A phenylalanine on a loop near the target's C terminus formed one edge of a hydrophobic patch, flanked by a helix, an exposed strand and several acidic side chains. The target was the UPF0102 protein GXW96_12155 from Clostridia, and the binder was an 81-residue miniprotein.

Target sequence: MNTRIKGNRGEDIAARYIEQNGGVILARNHCVRGGEVDIIFRQGGDIVFCEVKTRSNQRFGTGAEAVTPAKRKRICRAALDYAYRNKIVDERMRFDIIEIMGGKISHIKNAFEFIAPDGE

Starting binder: MDEVYTPIFRLGGDKDVVIVVTEYSNGSVRARPVPAKSPEAKRLRKRSKRLSDLTPEQRRRAEAAALFLRLLYKLLLKERR

That phenylalanine was F114. The binder's third helix lay across it and the target's L80, A83 and Y84, while the binder's second strand paired with the backbone of target M93. All structures were modeled, and the effects on binding are computed estimates that have not been tested experimentally. Each step altered the binder's baseline, the best design up to that point.

## Step 1

L67->K/L71->K/L72->P replaced helix leucines that together covered target L80, A83, Y84, V89, F114 and A116. The change was predicted to hurt binding severely, and no reliable complex emerged. Proline probably disrupted the helix, while lysine at 71 would have brought charge onto the hydrophobic patch.

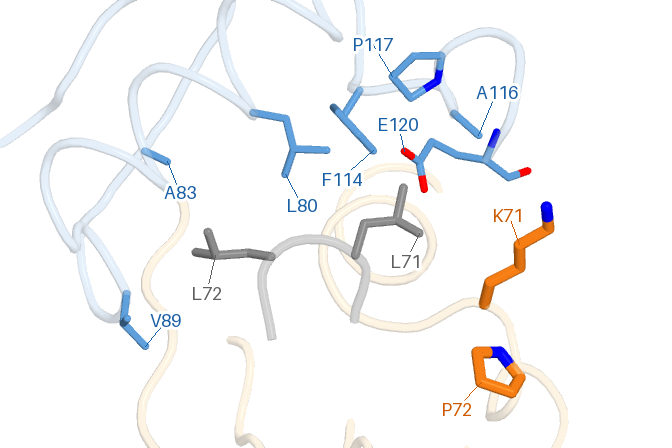
L72->P and L71->K overlaid on the earlier pose near target L80, V89 and F114, with old side chains gray, new ones orange and target residues blue. The close-ups each come from a single predicted structure, whose polar contacts are dashed; the discussion ignores those that don't recur across predictions.

## Step 2

In V29->L/R32->Y/L67->E/L69->M, the old strand residues had met target M93 and D90, L67 had touched target F114 and A116, and L69 had grazed target V89. The variant was expected to keep about the baseline's affinity and was not adopted. The strand pairing survived, Y32 stayed on D90, and E67 kept F114 but lost A116, while M69 settled against V89. Position 67 evidently could tolerate a charge, at least in this company.

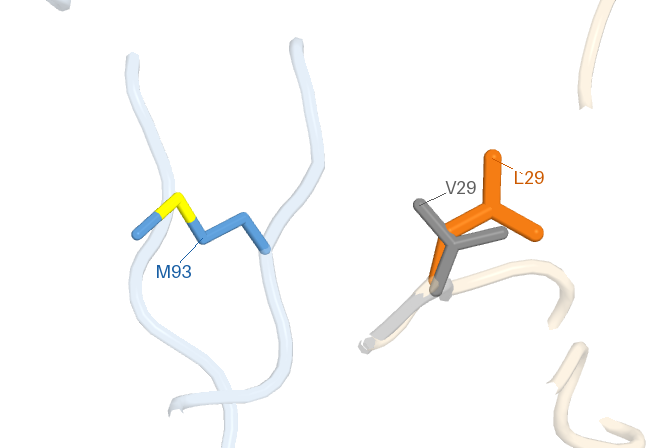
V29->L beside target M93.

## Step 3

A31->R/R60->H/F68->Y changed an alanine near target V89, an arginine paired with target E113, and a phenylalanine nestled among target A79, L80, A83, M93 and F114. Predicted affinity fell far below the baseline's, with no dependable placement of the binder. Burying a tyrosine hydroxyl in that greasy pocket may have been costly, though the other substitutions could also have contributed.

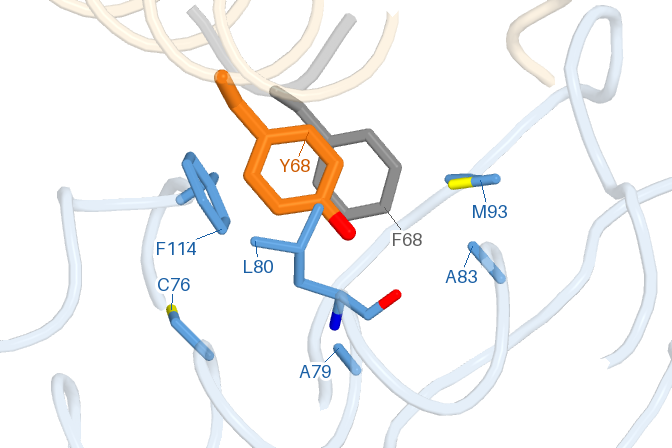
F68->Y overlaid on the earlier pose among target A79, L80, A83, M93 and F114.

## Step 4

V29->L/L75->R/E79->A involved the strand residue paired with target M93, a leucine on target L80 and Y84, and a glutamate bonded to target Y84 and K87. The modeled binder held on more tightly, and this became the baseline. R75 kept the leucine's contacts and added a salt bridge to target E120, plausibly outweighing the polar bonds lost at 79. A79 still touched Y84, and L29 preserved the pairing, but no substitution was tested alone.

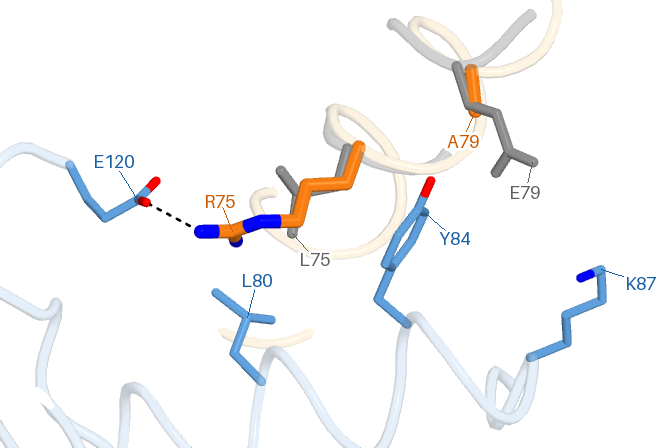
L75->R and E79->A with target L80, Y84, K87 and E120.

## Step 5

R30->E/A31->G/R32->A altered the strand where R30 formed a salt bridge with target D90, A31 brushed it and R32 leaned on it. I read the prediction as a large loss for binding. E30 retained only target R92, and the smaller residues hardly reached D90. Trading both arginines for an acid and an alanine probably suited this acidic loop poorly.

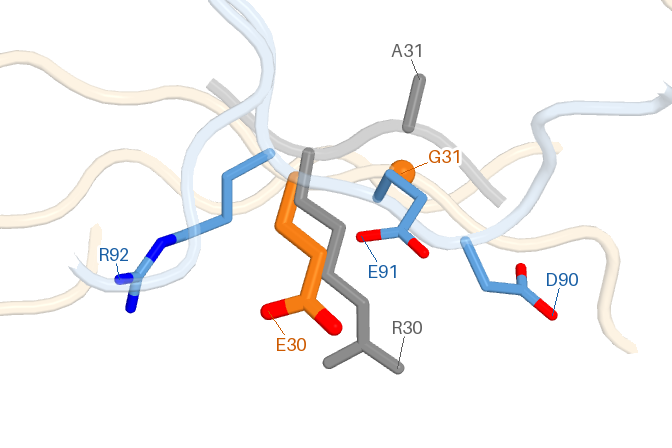
R30->E and A31->G beside target D90, E91 and R92.

## Step 6

S28->L/R61->Q/R75->L replaced a serine hydrogen-bonded to target D46, an arginine against target E113, and the partner of target E120. The change was computed to hurt binding badly. Q61 still touched E113, but the bonds to D46 and E120 vanished, as did the strand pairing and binder N26's hydrogen bonds. Since the starting design had managed with L75, I suspect leucine at 28 unseated the strand.

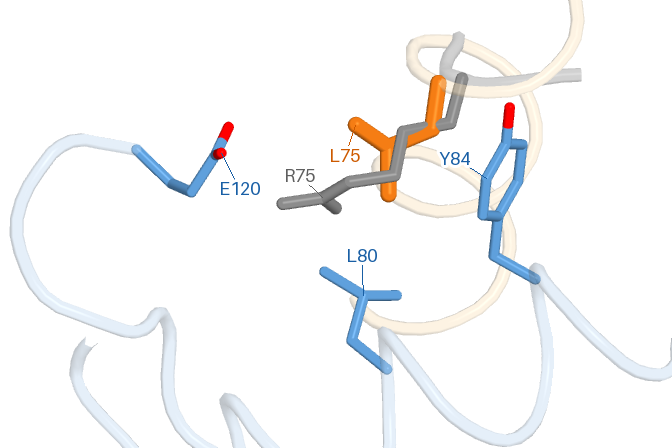
R75->L with target L80, Y84 and E120.

## Step 7

R30->Y/R61->H/A64->H changed the partner of target D90 and helix residues touching target E113 and, for A64, F114. The variant was predicted to lose much of its affinity. Yet Y30 hydrogen-bonded to D90, and both histidines bonded to E113. These gains apparently did not repay the lost salt bridge, the withdrawal of binder R32 from D90 and the added bulk at 64.

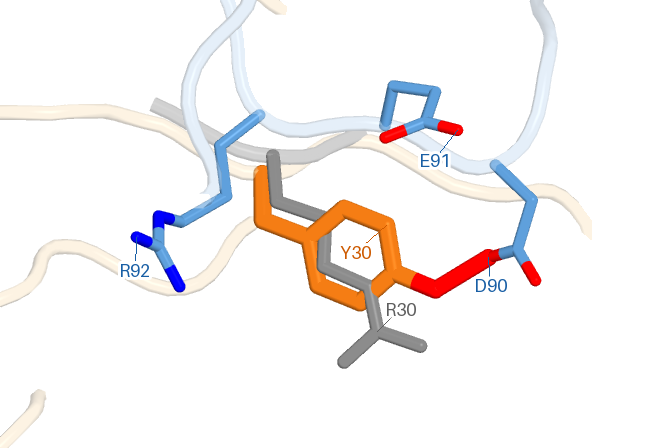
R30->Y against target D90, E91 and R92.

## Step 8

In N26->F/G27->A/A31->V, the loop asparagine had bonded to target D46 and N110, while G27 and A31 had only skimmed target N110 and V89, respectively. Modeled affinity was greatly diminished. A27 picked up a backbone bond to N110 and V31 stayed peripheral, but F26 found no lasting partner, and binder Y24 left target R92. The polar anchor at 26 was probably missed.

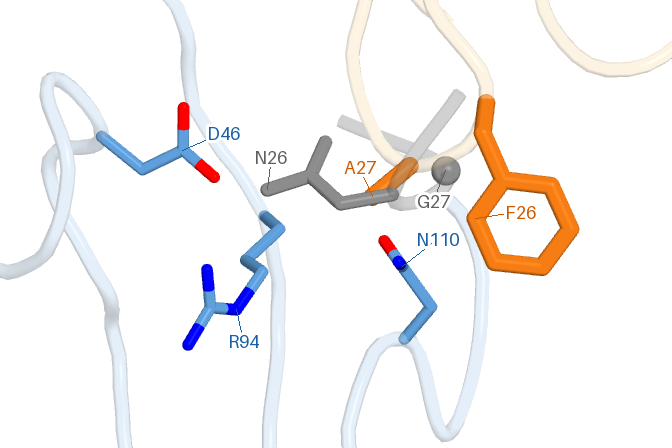
N26->F and G27->A near target D46, R94 and N110.

## Step 9

L29->F/A64->V/L72->E changed the residue paired with target M93, the alanine against target E113 and F114, and a leucine on target A83, Y84 and V89. The binder was expected to hold far more loosely and could not be placed with confidence. A carboxylate on the hydrophobic patch seemed the likeliest problem, with crowding at 29 or 64 also possible.

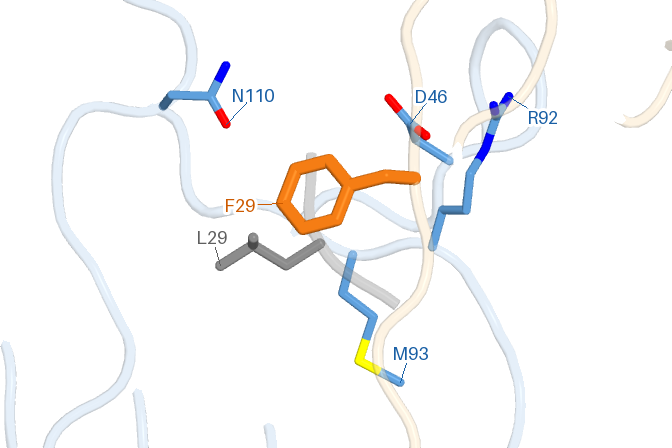
L29->F overlaid on the earlier pose near target D46, R92, M93 and N110.

## Step 10

Y24->K/N26->F/R30->M/A64->V replaced binder residues contacting target R92, D46, D90 and F114, respectively. To my eye the prediction was a heavy loss, and no trustworthy complex formed. Neither phenylalanine nor methionine could supply the old polar side-chain bonds, and lysine would have faced the like-charged R92.

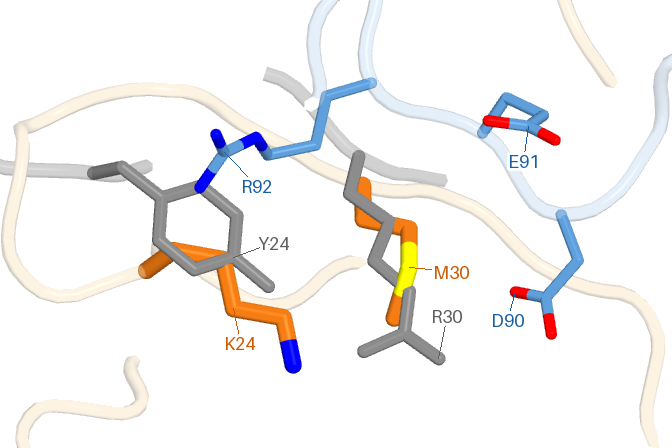
R30->M and Y24->K near target D90, E91 and R92.

## Step 11

Y24->D/R61->K/L69->W changed the tyrosine on target R92, the arginine on target E113 and a leucine just reaching target V89. The change was predicted to hurt binding greatly. D24 sat near target D46, while K61 and W69 made only glancing contacts. Repulsion between the aspartates may explain why the strand pairing and binder N26's hydrogen bonds disappeared.

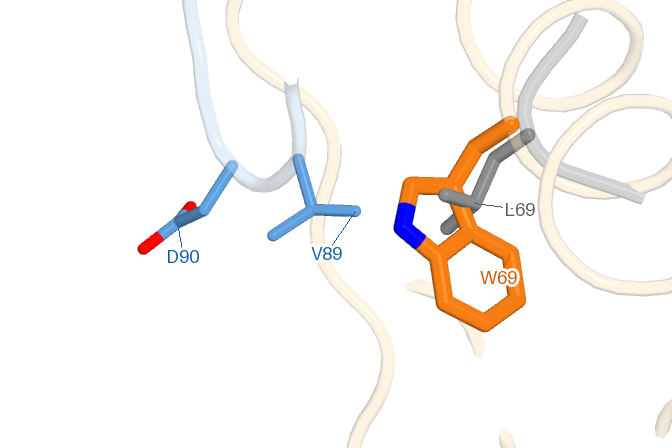
L69->W near target V89 and D90.

## Step 12

In Y24->K/L67->F/R75->M, the original residues had rested on target R92, on F114 and A116, and on L80, Y84 and E120, respectively. The variant was computed to lose affinity sharply, leaving its position uncertain. Methionine could not pair with E120, and lysine again faced R92, but the causes could not be separated.

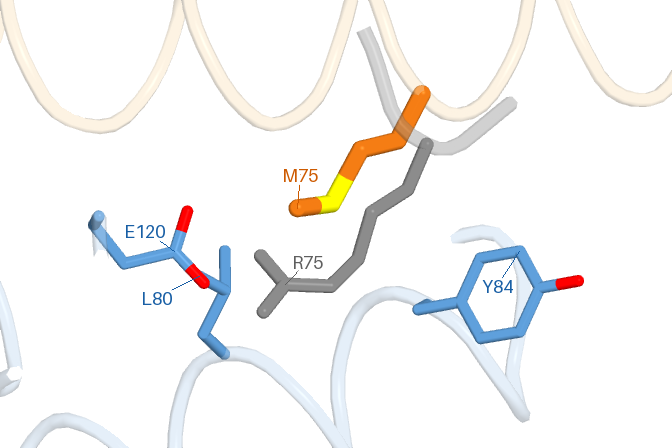
R75->M overlaid on the earlier pose with target L80, Y84 and E120.

## Step 13

S28->D/A31->F/A64->V/R75->L replaced the partners of target D46 and E120, along with alanines near target V89 and F114. Predicted affinity dropped steeply, and the model offered no convincing arrangement. Aspartate at 28 would have confronted D46 with its own charge, and the enlarged alanine positions may have lacked room.

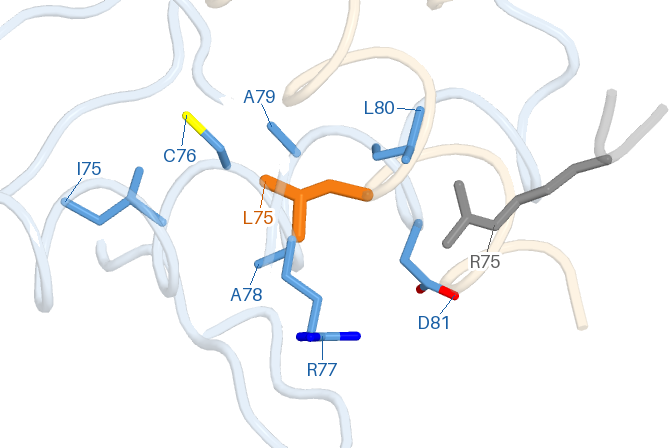
R75->L overlaid on the earlier pose, with target R77, A79, L80 and D81 among the residues drawn.

## Step 14

Y24->F/R30->P/L67->V/L76->F altered residues touching target R92, D90, F114 and Y84, respectively. The modeled binder held on much more loosely. F24 kept R92, V67 kept F114, and F76 spread onto target K87 and V89, but the D90 salt bridge and the strand pairing were gone. Proline at 30 plausibly distorted the strand next to its pairing residue.

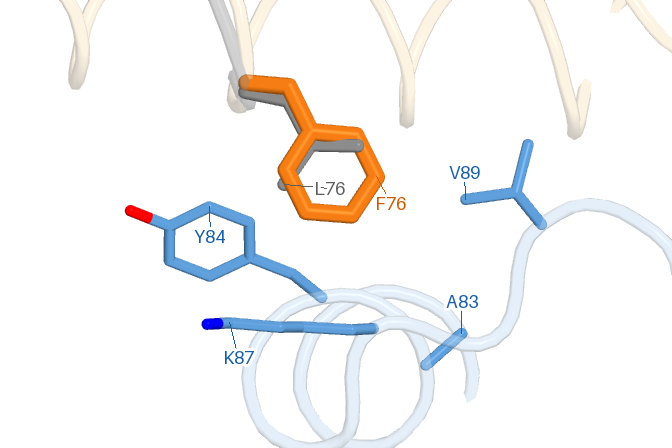
L76->F with target A83, Y84, K87 and V89.

## Step 15

S28->H/R61->H/L71->N/L76->F changed the contacts to target D46, E113 and Y84, plus the leucine spanning target L80, F114, A116 and E120. I took the prediction as a major loss, with no credible docked structure. Asparagine was probably too short and polar for position 71, and histidine may have crowded D46.

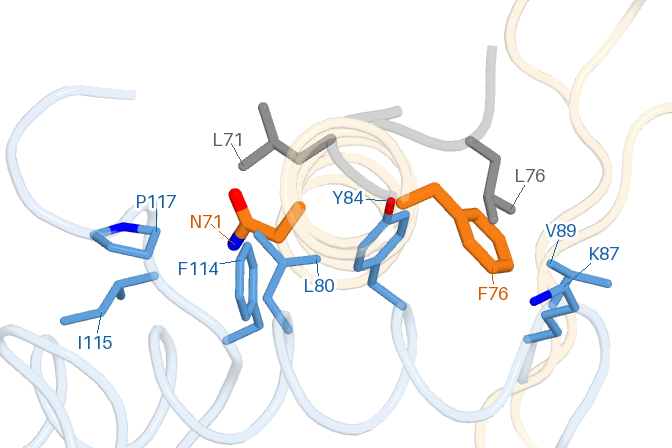
L71->N and L76->F overlaid on the earlier pose near target L80, Y84, V89 and F114.

## Step 16

K15->P/A31->P/P33->V/R81->Q involved strand residues that grazed target V89, at 31 and 33, and loop residues with no sustained target contact. The change was predicted to help binding and was carried into the baseline. Of the new residues only P31 engaged the target, resting against M93, and binder L69 and Y73 now lay on V89. The compact ring may have improved the fit, although the other substitutions could have acted through the fold.

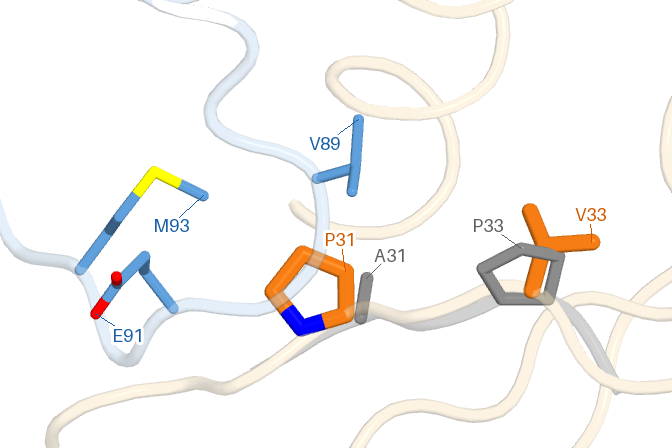
A31->P and P33->V near target V89, E91 and M93.

## Step 17

In Y24->F/L69->F/L72->A, Y24 had touched target R92, L69 had touched target V89, and L72 had covered target A83, Y84 and V89. The variant was expected to lose a great deal of affinity. F24 kept R92 and F69 extended to target D90, but A72 retained only V89. Binder R30 lost its D90 salt bridge, while R60 regained one with target E113. Shrinking 72 probably left the hydrophobic patch underfilled.

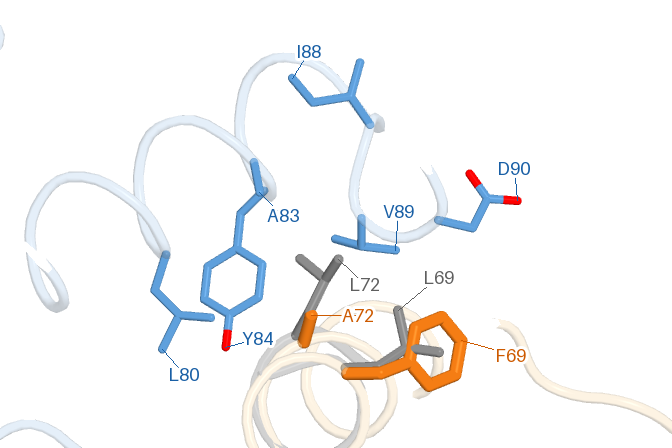
L72->A and L69->F with target L80, A83, Y84, V89 and D90.

## Step 18

N26->R/L29->I/A64->D replaced the asparagine bonded to target D46 and N110, the leucine paired with target M93, and the alanine on target E113 and F114. Computed affinity was diminished, though less drastically than in the preceding step. The backbone bonds survived, but R26 did not engage D46 and D64 scarcely met the target. Repulsion from E113 may have eased the helix away, as binder L69 and L71 also lost contacts.

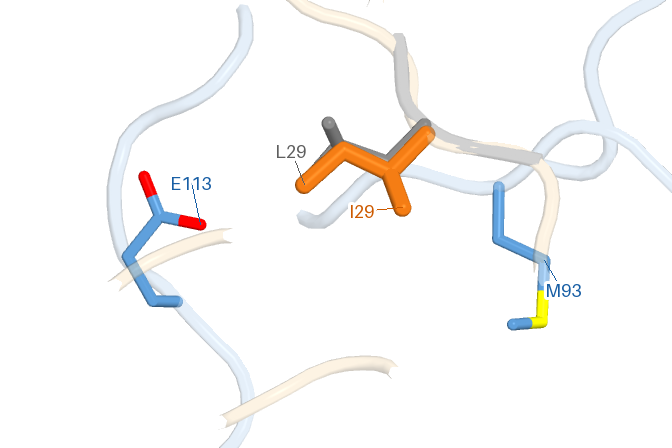
L29->I with target M93 and E113.

## Step 19

R30->E/R61->E/Y73->E/L76->V changed the partner of target D90, an arginine now just brushing target N110, and residues on target V89 and Y84. The binder was predicted to hold far more loosely, with no well-defined complex. The added glutamates were probably unwelcome at a site already carrying D90, E91 and E113.

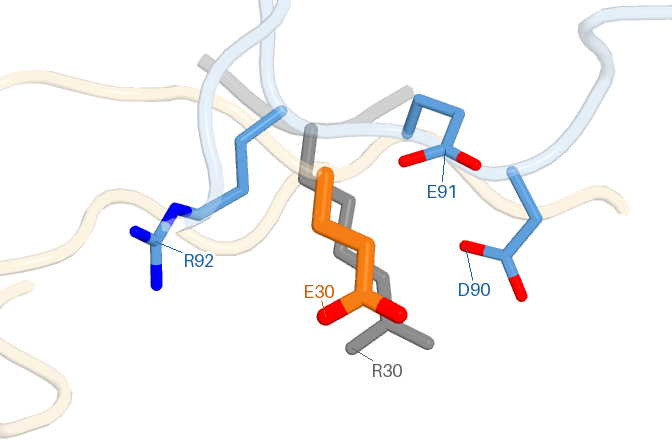
R30->E overlaid on the earlier pose beside target D90, E91 and R92.

## What the target wanted

The best design came from step 16. It combined V29->L/L75->R/E79->A with K15->P/A31->P/P33->V/R81->Q, had a confidently modeled interface, and was predicted to bind better than the starting design.

Final binder: MDEVYTPIFRLGGDPDVVIVVTEYSNGSLRPRVVPAKSPEAKRLRKRSKRLSDLTPEQRRRAEAAALFLRLLYKRLLKARQ

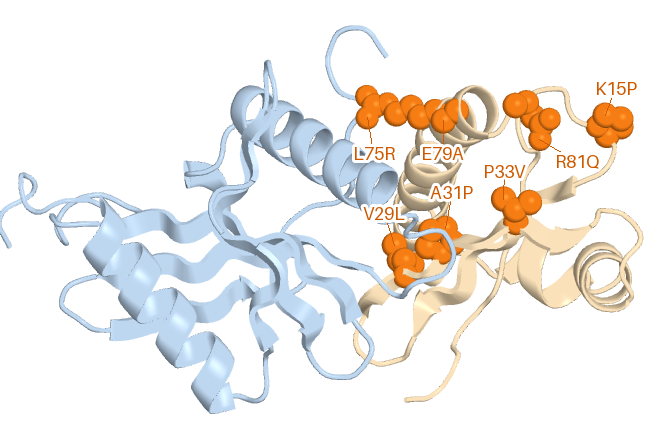
The final complex, with the target pale blue, the binder pale orange and side chains that differ from the start shown as orange spheres.

Because substitutions always came in groups, the preferences at single positions remained inferences. The predictions favored a hydrophobic helix face, with binder F68, L71 and L72 covering the patch around target L80, A83 and F114, and a small alanine at 64. At the rim they favored binder R75, whose long side chain could lie along target L80 and Y84 and still reach E120.

On the sheet side, they favored an aliphatic residue at binder position 29 with its backbone paired to target M93, and a compact proline at 31. Binder N26 and S28 supplied small polar partners for target D46, Y24 lay on target R92, and R30 matched the charge of target D90.

The models argued against polar residues at binder positions 68, 71 and 72, shrinking 72, proline at 30 or 72, bulk at 28 or 64, and acids facing target D46, D90 or E113. New peripheral contacts did not rescue predicted binding in designs that gave up the central packing, the strand pairing or the polar anchors.